# Side-chain swaps in a nanobody against a bacterial plasmid maintenance system killer protein

The nanobody covers a largely acidic patch of the bacterial plasmid maintenance system killer protein. Loops and strands form most of this surface, on which aspartates and glutamates lie around an exposed isoleucine. All structures and binding effects described here are computed rather than measured.

Target sequence: MIRSFADRDTERLWRRERVASIDPKVQKAAIWKLKMLDAAPTLDTLRVPPGNRLEALNGDREGQFSIRVNDQWRLCFIWNHGGVEDVELVDYH

Starting nanobody: QLQLVESGGGLVQAGGSMRLSCAASRNVKILYMGWHRQAPGKQRELVAKILSKSPRYADSVKGRFTISRDNTKNTVYLQMNSLKVEDTAVYYCAARIVGEEDDYWGQGTQVTVSS

A model of the two together, with the target as the first chain:
Amino acid sequence: MIRSFADRDTERLWRRERVASIDPKVQKAAIWKLKMLDAAPTLDTLRVPPGNRLEALNGDREGQFSIRVNDQWRLCFIWNHGGVEDVELVDYH
Amino acid sequence: QLQLVESGGGLVQAGGSMRLSCAASRNVKILYMGWHRQAPGKQRELVAKILSKSPRYADSVKGRFTISRDNTKNTVYLQMNSLKVEDTAVYYCAARIVGEEDDYWGQGTQVTVSS
Repeated sequence: MIRSFADRDTERLWRRERVASIDPKVQKAAIWKLKMLDAAPTLDTLRVPPGNRLEALNGDREGQFSIRVNDQWRLCFIWNHGGVEDVELVDYH
Repeated sequence: QLQLVESGGGLVQAGGSMRLSCAASRNVKILYMGWHRQAPGKQRELVAKILSKSPRYADSVKGRFTISRDNTKNTVYLQMNSLKVEDTAVYYCAARIVGEEDDYWGQGTQVTVSS
């Protein structure tokens, strides 16, 4: 279950609000991935589908995980006792 | 275990500026750092938080306050500009260590904005 968002634009996507700075196709894909985050009972369930490319992050984002939205965009988050915190849609390129 | 040491508070005139600093006492990997405040008779509220390099602000301070973080020193800063009397509060530093569930808190520093 998603407990918090790291930025307002990601929260607005979750609320089904239009975010003008983000391509509508990306918004639609991101909403589907957000639903997966909200429903995930364990971190490992996010390895399916394999296109999620679930990854533990390092460097400046150590302690976070990501799943892929497309070749450019990822959802980054903190996994904490079955909850998802500080969800952020991030431009990786 | 982890101590957060705040500095920089005090008295300032409305319209003025102030910079708060907070340093962690140990060299540990910190997931996020931030600032909360509590005015007399009010509940503690988030002012700003920085996760990695992504800052988040309360609506009441957006555009006036800037949070930044030096990961090599485990130190967070809050630059407060265009201060208002309603910014008067005790400001608390908060941090979460990677892999832990709860935040660590500083003892707080008083900020007083006079008209």

Numbering is sequential along each chain and follows no antibody scheme. Every swap is made in the binder, and each candidate is compared with the working design, the best one so far.

## 1. L51->Y and S54->T

In the binder's CDR2, L51 rests against target Q64 and D86, while S54 hydrogen-bonds to target E88. Swapping them for tyrosine and threonine is predicted to impair binding. No reliable pose emerges. Both replacements add bulk and may crowd the interface, but their effects cannot be separated.

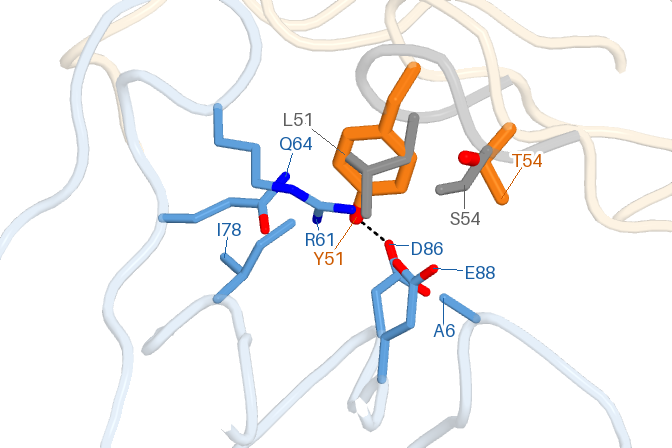
L51->Y and S54->T near target Q64, D86 and E88, with old side chains gray, new ones orange and target residues blue. Throughout, dashed lines are the polar contacts of just the one model drawn; some don't hold up in repeat predictions, and the text doesn't count them.

## 2. L51->F and S54->D

The same two residues, with the same partners, now become phenylalanine and aspartate. Predicted binding is reduced, and the starting design stays. The placement is uncertain, though aspartate could be repelled by target E88, and the ring may fit less well than leucine.

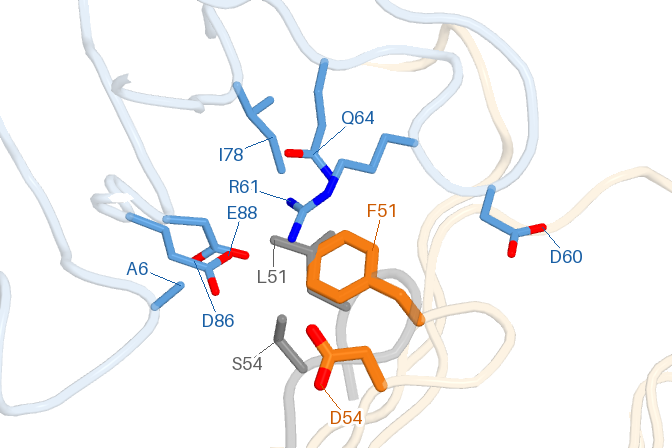
L51->F and S54->D beside target Q64, I78, D86 and E88.

## 3. V98->I

V98 in CDR3, which lies against target E62 and G63, is lengthened to isoleucine. Predicted binding is improved, and this candidate becomes the working design. I98 touches the same residues, perhaps filling the space more fully. Elsewhere, binder K53 settles against target D60, and binder S54 loses its bond to target E88.

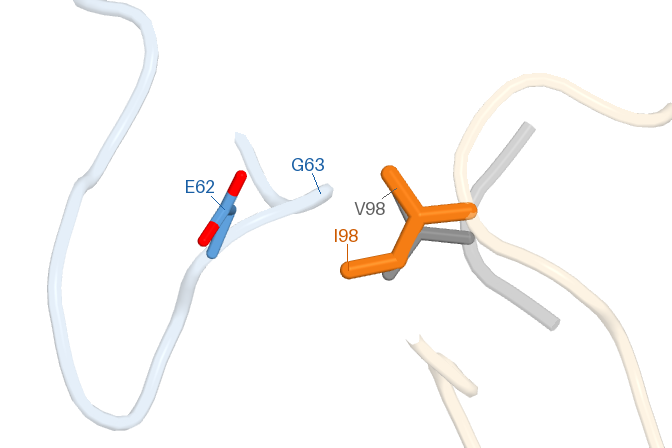
V98->I with target E62 and G63.

## 4. E101->Q

Glutamine replaces E101 in CDR3, which touches and hydrogen-bonds to target H81 and makes a backbone bond to target N80. Predicted binding is essentially unchanged, so the swap is not adopted. Q101 loses the backbone bond but keeps both contacts with H81, suggesting that the negative charge is dispensable.

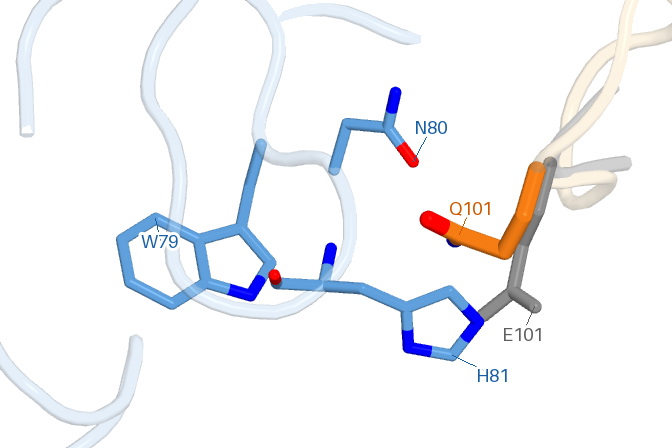
E101->Q with target W79, N80 and H81.

## 5. K53->A and R96->Y

K53 in CDR2 forms a salt bridge with target D60, and R96 in CDR3 forms another with target E85. With alanine and tyrosine in their places, predicted binding is sharply reduced. The complex cannot be modelled with confidence. Removing positive charge opposite an acidic surface is a plausible cause, although either swap could dominate.

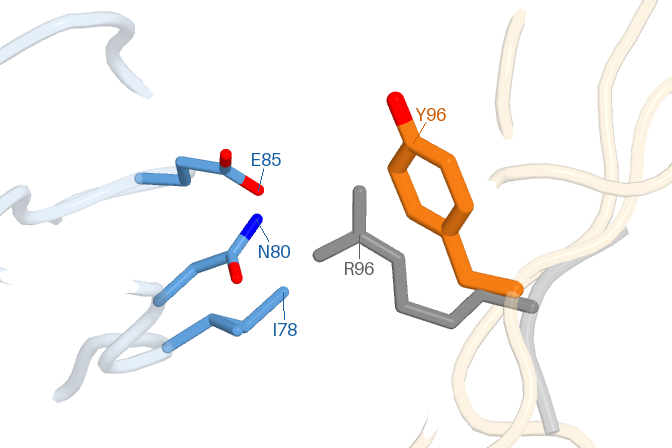
R96->Y laid onto the earlier design's pose, near target I78, N80 and E85.

## 6. L51->M and E101->I

Methionine replaces L51, which touches target Q64, and isoleucine replaces E101, the partner of target N80 and H81. The pair is predicted to impair binding and yields no dependable pose. Isoleucine's side chain cannot hydrogen-bond to the histidine, which may matter, as may methionine's greater flexibility.

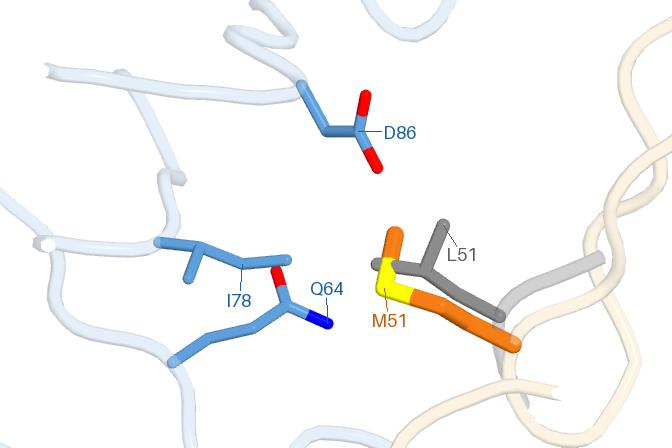
L51->M with target Q64, I78 and D86.

## 7. K29->D and S54->N

K29 in CDR1, salt-bridged to target E62, becomes aspartate, while S54, which only grazes target R61, becomes asparagine. Predicted binding is reduced. The new contacts are unresolved. Charge reversal probably turns attraction to E62 into repulsion, but the asparagine may also contribute.

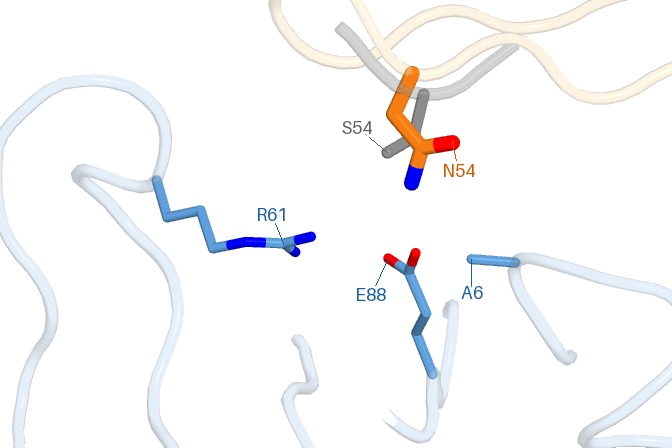
S54->N laid onto the earlier design's pose, near target A6, R61 and E88.

## 8. K49->Y

Tyrosine takes the place of K49, a CDR2 lysine paired with target D86. This single swap is predicted to impair binding. No trustworthy arrangement is found, but a neutral ring cannot maintain the salt bridge, and that loss is a likely cause.

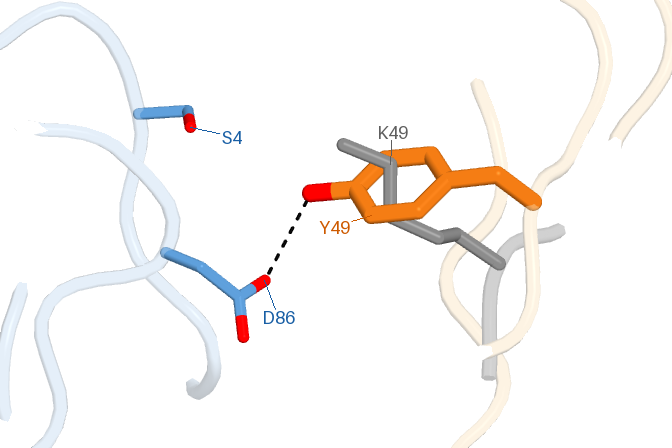
K49->Y with target S4 and D86.

## 9. Y32->F

Y32 in CDR1 leans on target I78, and phenylalanine removes only its hydroxyl. Predicted binding is improved, so F32 joins I98 in the working design. The ring still meets I78, while target H81 gains a backbone hydrogen bond with binder E101 and another bond with binder D102. A less polar ring may suit the isoleucine and let CDR3 settle more closely.

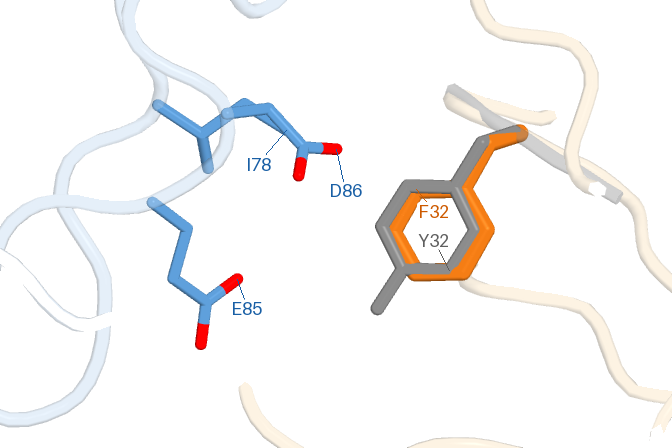
Y32->F with target I78, E85 and D86.

## 10. S54->R and E101->Q

Arginine replaces S54, in slight contact with target R61, and glutamine replaces E101, bonded to target N80 and H81. Together they are predicted to improve binding, and both are carried forward. R54 forms a salt bridge with target E88, despite approaching the like charge of R61. Q101 keeps the backbone bonds and adds a hydrogen bond to H81. Since glutamine alone is neutral in candidate 4, arginine probably supplies the gain, though the background has changed.

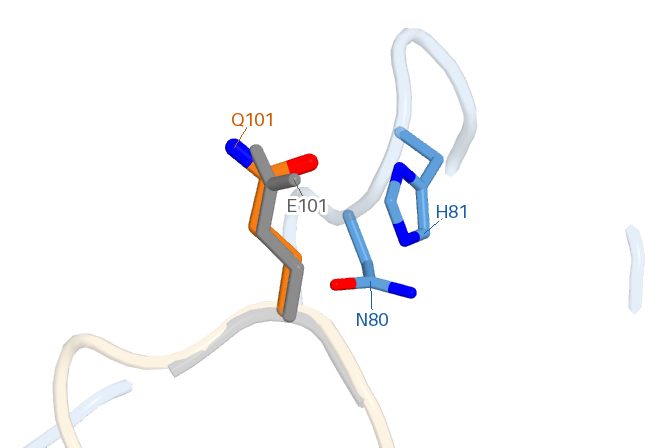
E101->Q beside target N80 and H81.

## 11. R96->N

R96, which lies along target N80 and pairs with target E85, is shortened to asparagine. Predicted binding is greatly reduced, and the binder has no well-defined placement. This swap isolates the importance of R96, and loss of its salt bridge could also explain much of candidate 5.

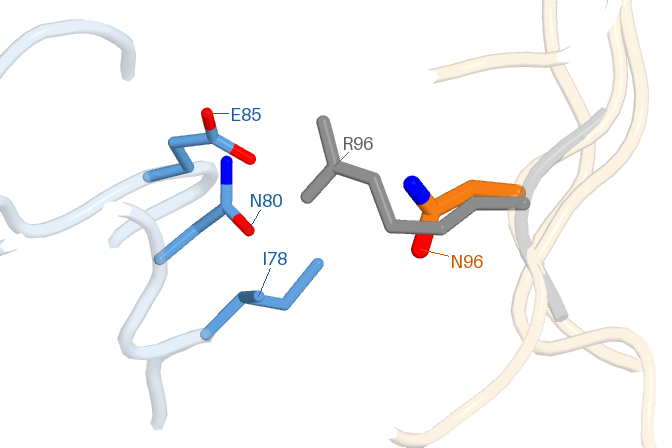
R96->N laid onto the earlier design's pose, near target I78, N80 and E85.

## 12. Q101->I

Isoleucine replaces Q101, which makes backbone bonds to target N80 and H81 and a further hydrogen bond to H81. The swap is predicted to impair binding severely. I101 still bonds to N80 and touches H81, but neither it nor binder D102 hydrogen-bonds to the histidine. The position appears to need a polar side chain, as both glutamate and glutamine provide.

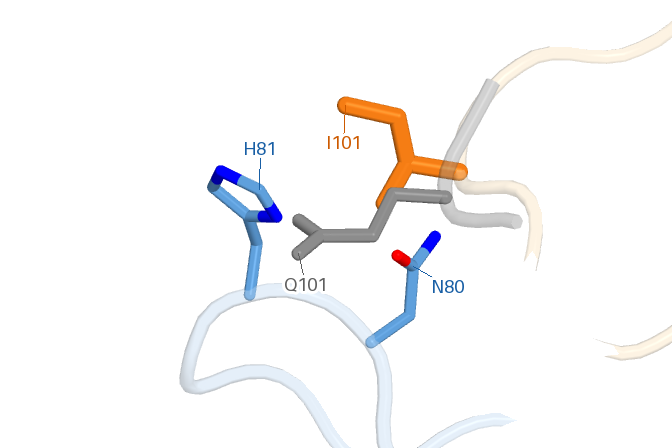
Q101->I with target N80 and H81.

## 13. F32->L

The F32 ring, seated on target I78, gives way to leucine. Predicted binding is strongly reduced. L32 merely brushes target I78 and D86, and added contact between binder R54 and target E88 does not compensate. Hydrophobicity seems insufficient here without the reach and breadth of a ring.

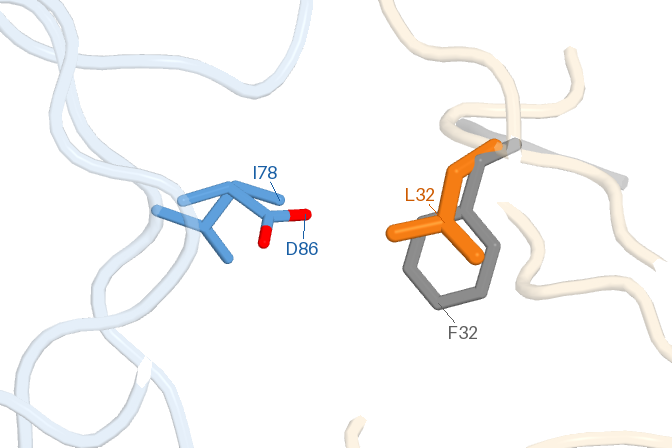
F32->L with target I78 and D86.

## 14. S52->D

S52 in CDR2 hydrogen-bonds to target Q64 and the backbone of target D60. With aspartate there, predicted binding is about unchanged, and serine stays. D52 presses against the like-charged D60. The binder also loses the L51 contact with target D86, the K53 salt bridge and one Q101 bond to target H81. These contacts do not explain the neutral result.

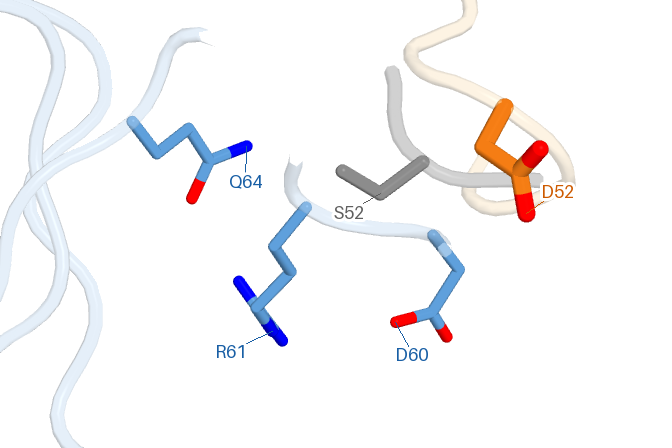
S52->D with target D60, R61 and Q64.

## 15. L51->F and R56->K

Phenylalanine replaces L51, nestled among target Q64, I78 and D86. Lysine replaces R56 in CDR2, which bonds to the target's F5 backbone, touches its A6 and pairs with its D86. Predicted binding is greatly reduced. F51 loses Q64 and K56 loses A6, while binder S52 loses both hydrogen bonds and binder K53 its salt bridge. The ring may displace CDR2, consistent with candidates 1 and 2, but neither swap is isolated.

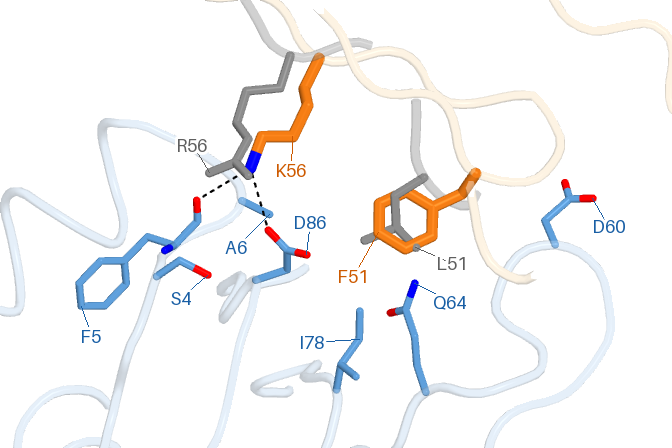
L51->F and R56->K with target F5, A6, D60, Q64, I78 and D86.

## 16. F32->D

F32, in contact with target I78, becomes aspartate. This is predicted to impair binding heavily. D32 gives up the isoleucine and sits near the negative charge of target D86. Binder R96 gains a salt bridge to D86, but binder Q101 loses a bond to target H81. As with leucine, the missing ring is the likely problem, here compounded by repulsion.

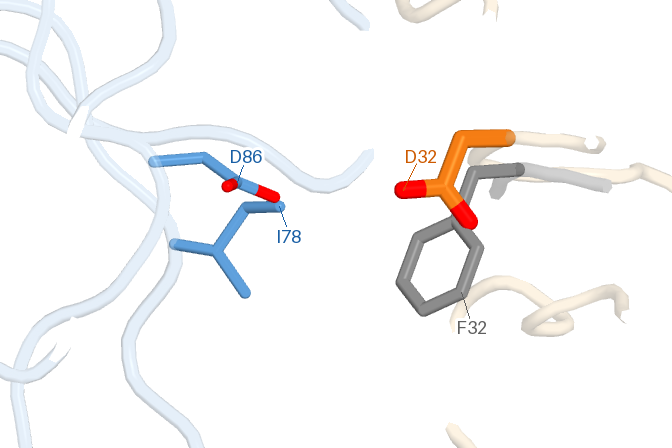
F32->D with target I78 and D86.

## 17. K53->G and R54->K

Glycine replaces K53, which touches and pairs with target D60, and lysine replaces R54, paired with target E88 near target R61. Predicted binding is improved, and both swaps are kept. G53 makes no lasting target contact, while K54 bridges target D7 and E88 without the close approach to R61. Glycine may free the loop to position the lysine, though the credit belongs to the pair.

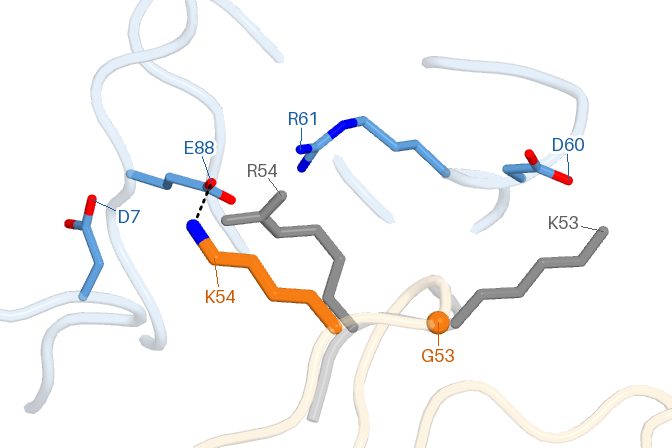
K53->G and R54->K with target D7, D60, R61 and E88.

## The resulting design

Candidate 17 is the best overall, carrying Y32->F, K53->G, S54->K, V98->I and E101->Q. Its predicted binding is greatly improved over the start, and its interface is modelled with confidence.

Final nanobody: QLQLVESGGGLVQAGGSMRLSCAASRNVKILFMGWHRQAPGKQRELVAKILSGKPRYADSVKGRFTISRDNTKNTVYLQMNSLKVEDTAVYYCAARIIGEQDDYWGQGTQVTVSS

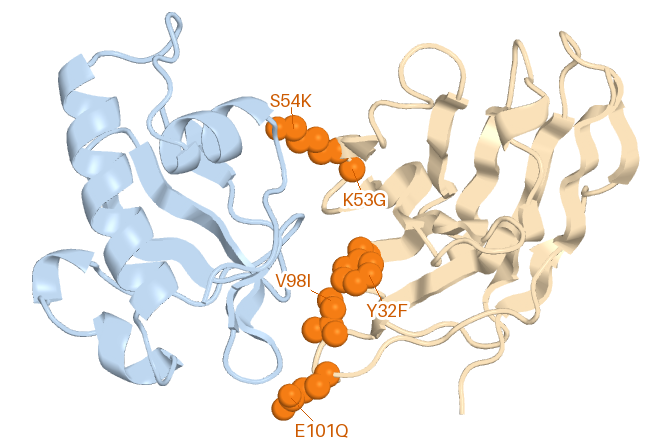
The final complex, with the target pale blue, the binder pale orange and side chains that differ from the start as orange spheres.

## What the target wants from a binder

The predictions favor nonpolar contact with target I78, surrounded by well-placed positive charges. Single swaps give the clearest support to an aromatic ring at binder position 32, preferably phenylalanine, arginine at 96 facing target E85, lysine at 49 facing target D86, and glutamine or glutamate at 101 facing target H81. Isoleucine is preferred to valine at 98.

Paired swaps suggest, less firmly, keeping the binder's K29, L51 and R56 and placing a long, positive side chain at 54, best as lysine beside glycine at 53. Not every contact is needed, since that pair gives up the salt bridge to target D60, and binder position 52 tolerates aspartate.

The predictions disfavor losing the ring at binder position 32, neutralizing 49 or 96, and making 101 hydrophobic. More tentatively, they argue against aromatic bulk at 51 and acidic side chains at 29 or 54.